# Nanobody substitutions against a sensor histidine kinase

The target is a sensor histidine kinase from Weissella cibaria.

Target sequence: MQNLHDSVTQDLIAIKLKLELLDRQFNVPPATQQSIAALLDFTQHSVDKARQQISDMKTDVAKTSYHSVDIISDIVERFVLEYQISINTAIDDVSLSHHLGVNLSSILNELLTNVVRHANSPSAVVLFKRSAYGYDLSVIDFGVGMTVTSPKDGHYGMQGVLDRVKGLNGRITINTDANEGTTVSISLPKGVFE

Starting nanobody, numbered sequentially along the chain: EVQLQESGGGLVQAGGSLRLSCAASGRTFSIGTMGWFRQAPGKEREFVAEIYWYRGRTYYADSVKGRFTISRDNAKNTVYLQMNSLKPEDTAVYYCAARDFGNFRYGYWGQGTQVTVSS

Co-folded model of the target and the binder:
């Protein structure tokens, strides 16, 4: 586990350095330079995420479980404080493994980032509710709506969410209408909570 | 930047009690969770207890449940660890730690305070 994370982090750093070399040494056209800058930013973000995951593993080794109410409330509070957005919550409490806690945190962070950066919504609702098949996480905004059109659409970051949901054997539903907001619902099966 | 300062360590006999304090200063508005870790000589640093800002929920390592109590004074940005029924096995350097809201990683650490429990 630790060696895999270190290997992935070193690969990402190598990719970043190669991108920096291309940008610096080849006198690239402005449109290409803009694309390289976007890749550099994305790669740096991936390095930061990988380093944080490694640090969390080293400093939290004795803690094996978490509670959904703490994880979700903690993230919601960060967005309220940082972006001054109003977020109402209804959260069913369940014990989460460290692995599930990290994935749920990443999913919720990305969904709320989409709300604050793209939905133009002064408020949101976060629901985490038990269902017959497991638990459902819903993030509801009242903004301009969104379109999931391409994996290359980095503005919404939905590919990372889709990959994590797939890895958890979950399902994702997006309901959106222009200027009527967006609801992203993620259904996670009971088995990932056991 | 956040700075953490521990106090209250010392020497105590087995069965005794000790109260550790940790004051946070600097840019403390983003701190969501504070906690305590400990490290005995030649051993890995291990989790002891943590307390969340929101609603004050607390969590403990199994080895200290029922003996240790973590609490927090948000107005003073201070966290406490009340350690009762101390055992020689509790001998360690105790570190205060804190992390920002929404972050699993404890990014802020104190210098540590020695707790020694004699038999």

All structures and outcomes here come from computational prediction, with none measured in an assay.

## Variant 1: R to K at position 105

The binder's R105, in CDR3, rests against target S55 and D56. With lysine there, the variant ranks worse than the starting design, which remains the baseline. No reliable pose emerges, so contacts cannot explain why keeping the positive charge is not enough.

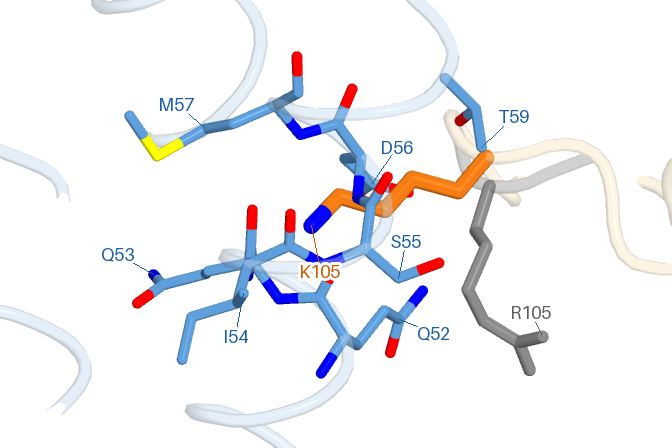
R to K at position 105, overlaid on the earlier pose, with the old side chain gray, the new one orange and target residues, including S55 and D56, blue. Each close-up shows one of several predicted models, with close polar atoms joined by dashes; the discussion ignores those that don't recur across predictions.

## Variant 2: Y to S at position 52, F to L at position 104

In the binder, Y52 of CDR2 touches target D70, while F104 of CDR3 sits among target Y66, I71, G101 and V102. Together the substitutions are predicted to diminish binding. The variant's placement is uncertain, and the loss cannot be assigned to either substitution.

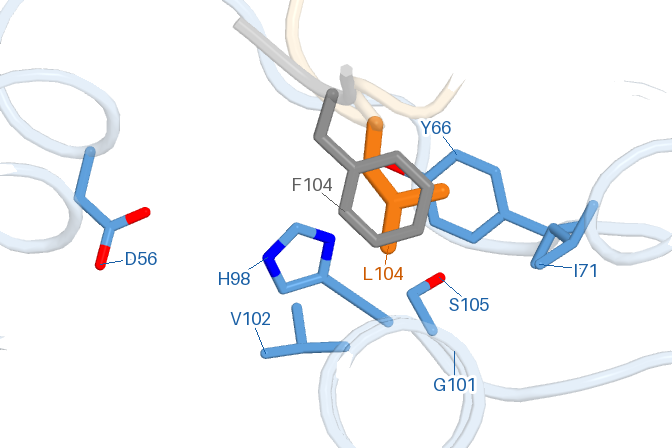
F to L at position 104, with target Y66, I71, G101 and V102.

## Variant 3: Y to D at position 52

Aspartate replaces the binder's Y52, which lies against target D70. The result is a large predicted loss. There is no dependable pose, but trading an aromatic ring for a carboxylate plausibly removes packing and repels the target's aspartate.

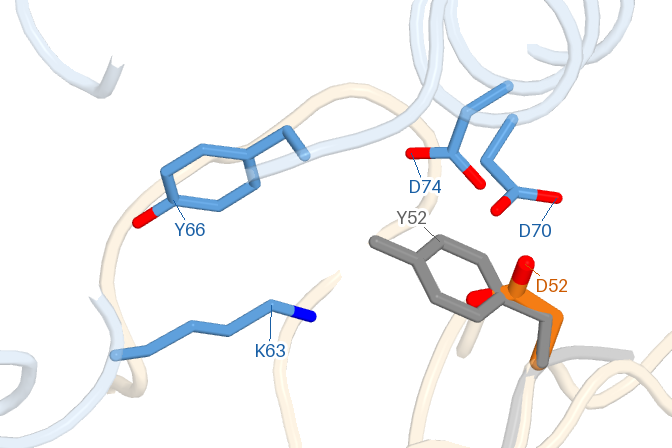
Y to D at position 52, overlaid on the earlier pose near target D70 and D74.

## Variant 4: F to L at position 101, R to Y at position 105

The binder's F101, in CDR3, contacts E77, R78 and L81 on a target helix, and its R105 meets target S55 and D56. This variant ranks far better and becomes the baseline.

In a shifted pose, binder L101 lies against target D74, E77 and R78, with a backbone hydrogen bond to R78, while binder Y105 only grazes target H98 and V102. Binder Y52 gains contact with target D74, although binder G102 loses its backbone hydrogen bond to that residue. Leucine may settle more comfortably along the helix, but neither substitution is tested alone.

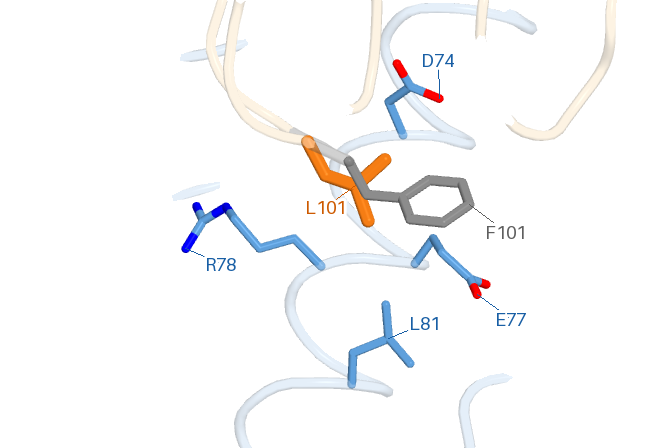
F to L at position 101, with target D74, E77, R78 and L81.

## Variant 5: E to Q at position 50, Y to R at positions 52 and 59

In the binder's CDR2, E50 forms a salt bridge with target K63, Y52 covers target D70 and D74, and Y59 touches target H67 and hydrogen bonds to D70. Replacing all three is predicted to diminish binding sharply. No trustworthy pose results. Arginine might seem suited to the target's aspartates, but it apparently cannot make up for losing both rings and the charge at position 50.

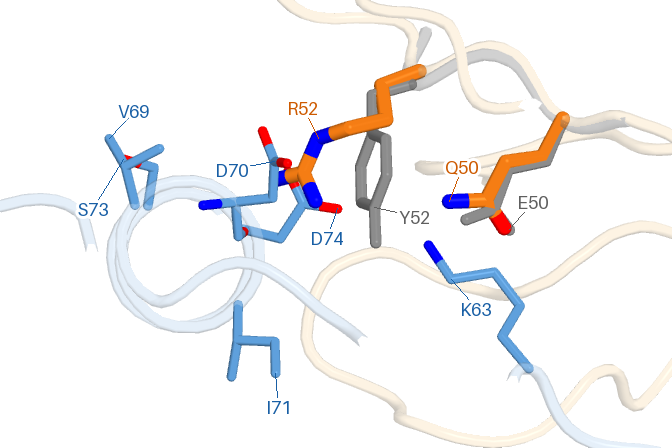
Y to R at position 52 and E to Q at position 50, overlaid on the earlier pose near target K63, D70 and D74.

## Variant 6: G to A at position 102

The binder's G102, in CDR3, lightly brushes target D74, I75, R78 and N109. Alanine ranks worse. Its methyl group meets target R78, the pose shifts, and binder L101 loses its backbone hydrogen bond to R78. Even a small side chain may keep this loop from approaching the helix closely.

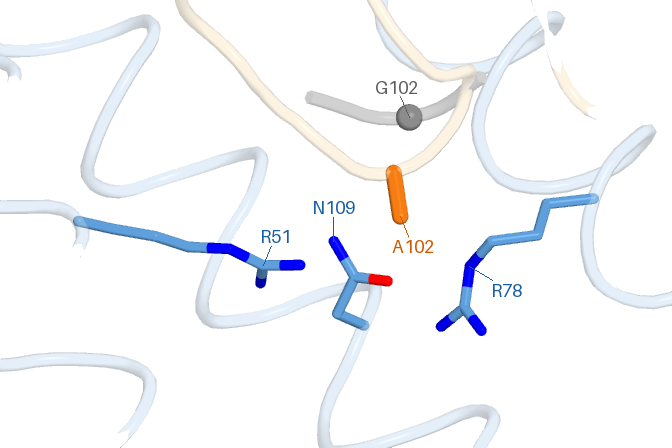
G to A at position 102, with the old binder overlaid on the new pose near target R78 and N109.

## Variant 7: E to A at position 50, R to T at position 55, F to E at position 104

Binder E50 and R55, both in CDR2, form salt bridges with target K63 and D70 respectively. Binder F104 occupies the patch formed by target Y66, I71, H98, G101 and V102. The predicted loss is large, and the pose is unresolved. Likely costs include removing both charge pairs and putting a carboxylate on a mostly nonpolar surface.

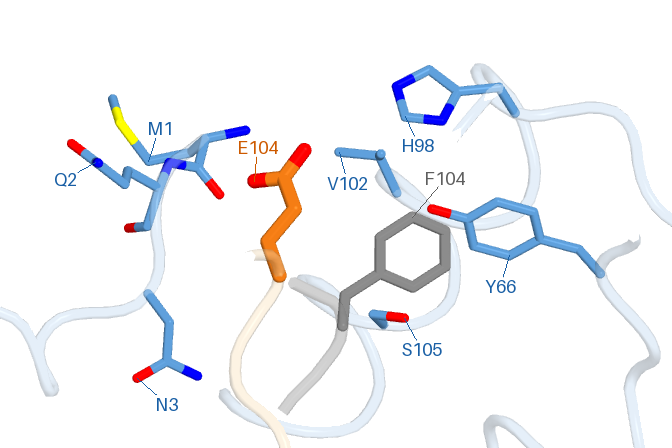
F to E at position 104, with target Y66, H98 and V102.

## Variant 8: F to W at position 104

Tryptophan enlarges the binder ring that contacts target Y66, I71, H98, G101 and V102. The variant ranks worse. Binder W104 reaches target S105 but gives up I71 and G101, suggesting that it is too bulky to sit as deeply in the patch.

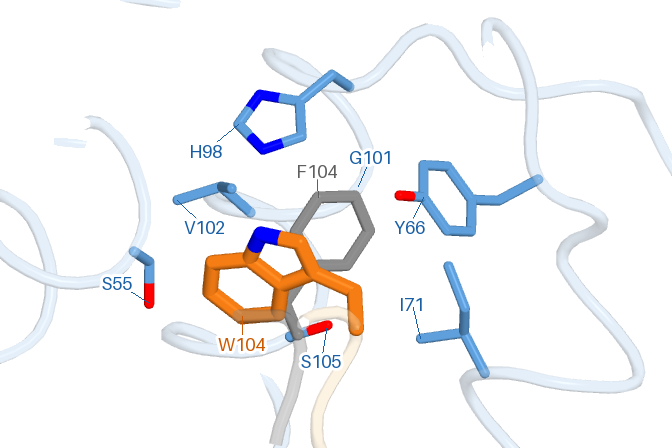
F to W at position 104, with target Y66, I71, G101 and S105.

## Variant 9: Y to N at position 59, L to Y at position 101

Binder Y59 engages target H67 and D70, and binder L101 runs along target D74, E77 and R78. The pair of substitutions brings a predicted loss.

The pose moves, and the shorter N59 makes only glancing contact, without the hydrogen bond to target D70. Binder Y101 touches target E77, R78 and L81, as the original phenylalanine does, and lacks the backbone bond to R78. New hydrogen bonds elsewhere apparently do not compensate.

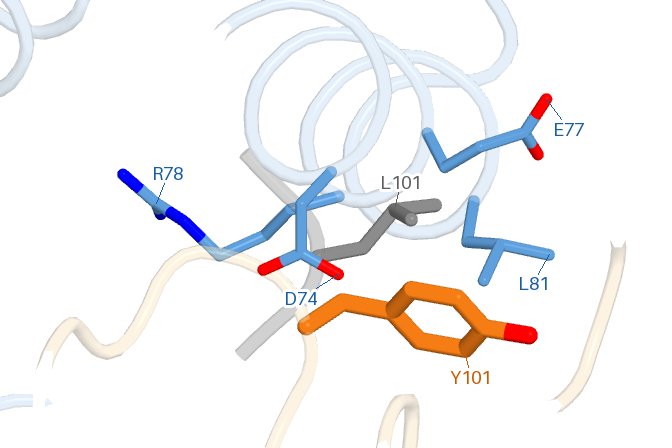
L to Y at position 101, with target D74, E77, R78 and L81.

## Variant 10: E to H at position 50, F to V at position 104

Binder E50 pairs with target K63, and binder F104 fills the patch around target Y66 and I71. This variant ranks far worse.

In an altered pose, binder H50 merely skims target S65. Binder V104 gains a backbone hydrogen bond to target Y66 but packs against only Y66 and V102. The missing salt bridge and the thinner packing may both contribute.

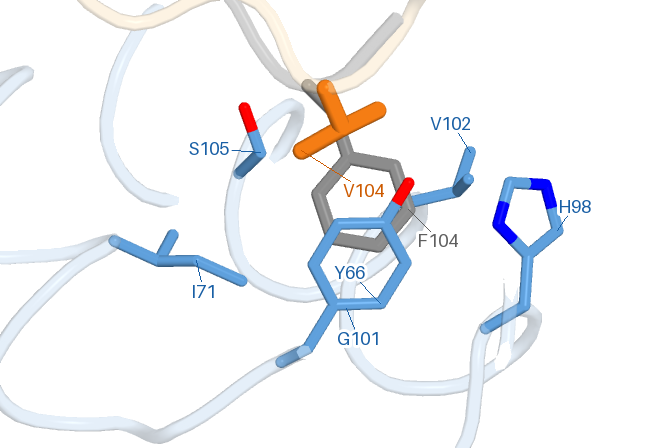
F to V at position 104, with target Y66, I71 and V102.

## Variant 11: E to Y at position 50, G to T at position 102

Larger residues replace binder E50, the partner of target K63, and binder G102, which lies near target R78. Predicted binding falls steeply. The binder cannot be placed with confidence, though a lost salt bridge and a crowded CDR3 would fit the earlier variants.

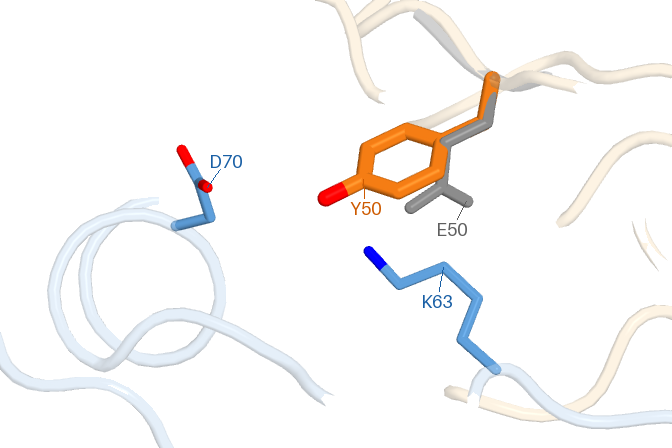
E to Y at position 50, overlaid on the earlier pose near target K63 and D70.

## Variant 12: Y to G at position 52

Glycine removes the binder side chain that spans target D70 and D74. The variant ranks far worse and has no convincing pose. The ring's packing probably matters, and glycine may also loosen CDR2.

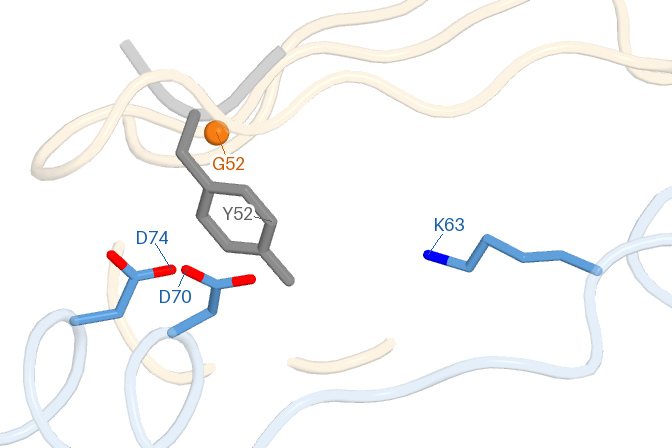
Y to G at position 52, with target K63, D70 and D74.

## Variant 13: T to M at position 33, L to A at position 101, G to S at position 107

Binder T33, in CDR1, just reaches target D74, and binder L101 contacts target D74, E77 and R78. Binder G107, in CDR3, has no consistent partner. The combination gives a large predicted loss.

The binder repositions, with its M33 faintly touching target K63 and its S107 target D6. Binder A101 loses target E77 and the backbone bond to R78, while binder Y52 and Y59 come away from target D74 and H67. The smaller side chain at 101 is a plausible cause, but its effect is not isolated.

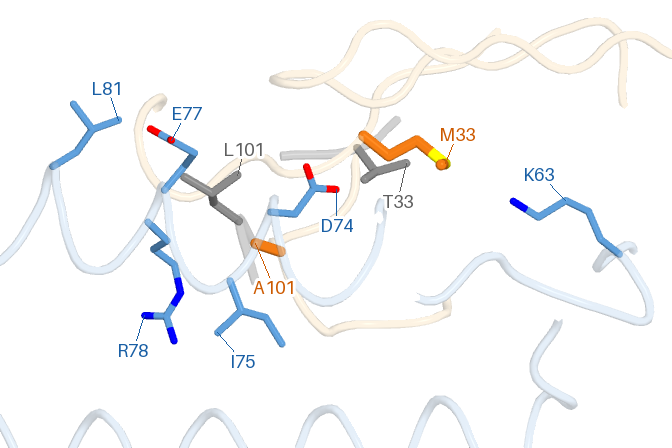
L to A at position 101 and T to M at position 33, with target K63, D74, E77 and R78.

## Variant 14: Y to S at position 52

Serine keeps a hydroxyl but drops the ring that binder Y52 lays over target D70 and D74. This is predicted to diminish binding greatly. The pose shifts, binder S52 hardly reaches D70, and binder R57 also loses its packing there. Tyrosine's bulk therefore seems to support neighbouring contacts as well as its own.

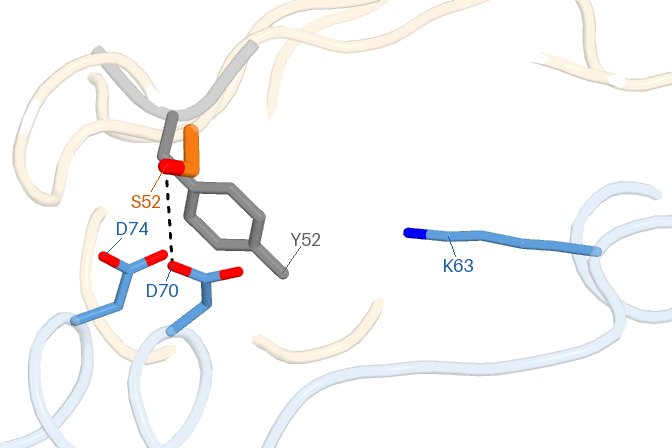
Y to S at position 52, with target K63, D70 and D74.

## Variant 15: Y to S at position 52, L to W at position 101, G to V at position 102

Binder Y52, L101 and G102 all face the target's helical stretch from D70 to R78. With all three replaced, the variant ranks far worse. No reliable contacts are available. Serine at 52 causes a large predicted loss by itself, so little can be inferred about the other substitutions.

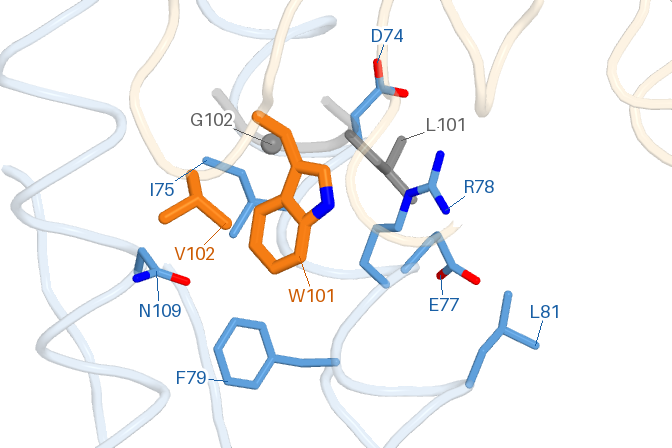
L to W at position 101 and G to V at position 102, with target D74, E77, R78 and L81.

## Variant 16: F to L at position 104

Leucine alone replaces binder F104 amid target Y66, I71, H98, G101 and V102. The substitution is predicted to boost binding and is carried into the baseline.

Binder L104 keeps all those packing partners except H98 and adds a backbone hydrogen bond to target Y66. Leucine may be compact enough to allow that bond, as valine is, yet long enough to reach target I71. In hindsight, the loss in variant 2 probably comes from serine at 52, although the baseline there differs.

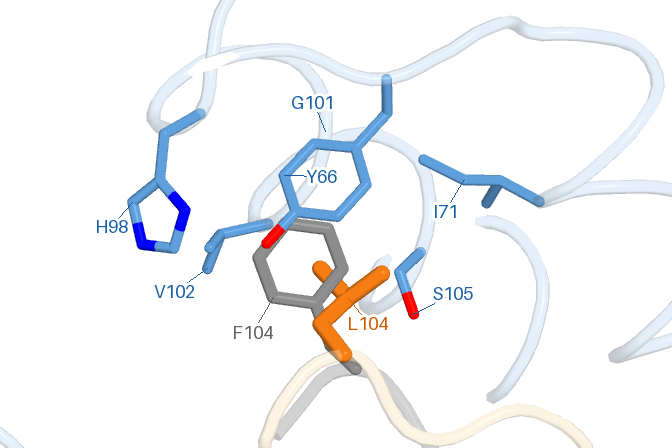
F to L at position 104, with target Y66, I71, H98, G101 and V102.

## Variant 17: Y to L at position 54, R to L at position 55, G to T at position 107

In the baseline's CDR2, Y54 grazes target L81 and R55 rests on target S73. Binder G107 makes no lasting contact. The result is a predicted gain, and all three substitutions are kept.

Binder L54 now lies against target S73 and E77, and binder L55 against target V69, while T107 still has no steady partner. Better nonpolar packing along the helix is the likely reason, though the individual contributions are unknown.

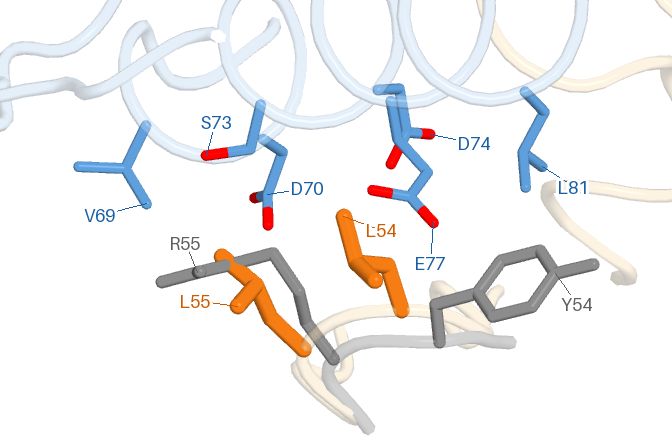
R to L at position 55 and Y to L at position 54, with target V69, S73, E77 and L81.

## The final design and what the target wants

Variant 17 is the best overall and ranks far better than the start, with a confidently predicted interface. It carries leucine at positions 54, 55, 101 and 104, tyrosine at 105 and threonine at 107.

Final sequence: EVQLQESGGGLVQAGGSLRLSCAASGRTFSIGTMGWFRQAPGKEREFVAEIYWLLGRTYYADSVKGRFTISRDNAKNTVYLQMNSLKPEDTAVYYCAARDLGNLYYTYWGQGTQVTVSS

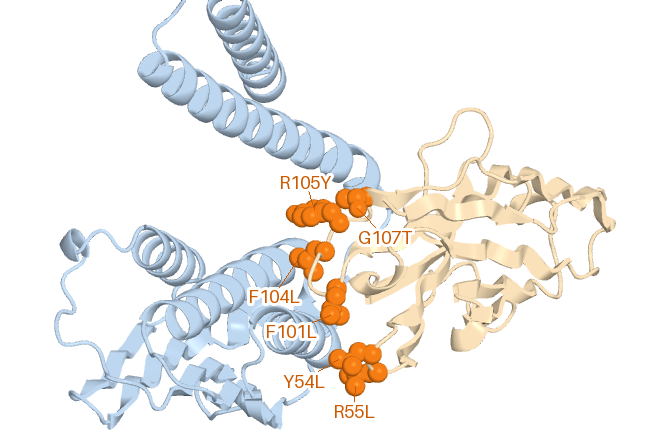
The final complex, with the target pale blue, the binder pale orange and the side chains that differ from the start as orange spheres.

The predictions favor a CDR2 that combines aromatic packing with complementary charges. The clearest case is binder Y52 over target D70 and D74, where aspartate, glycine and serine each bring a large predicted loss. Binder E50 pairs with target K63, and binder Y59 hydrogen bonds to target D70. Both look worth keeping, though they are only replaced in combinations. Binder R57 forms salt bridges with target D70 and D93 and is never varied.

Around these residues, the predictions favor medium-sized nonpolar side chains: leucine at 104 for the patch of target Y66, I71 and V102 and, with less direct evidence, leucine at 54, 55 and 101 along the helix. They also favor keeping glycine at binder position 102. They argue against losing the ring at 52 or enlarging 104 to tryptophan and, more tentatively, against removing the negative charge at 50 or introducing one at 104.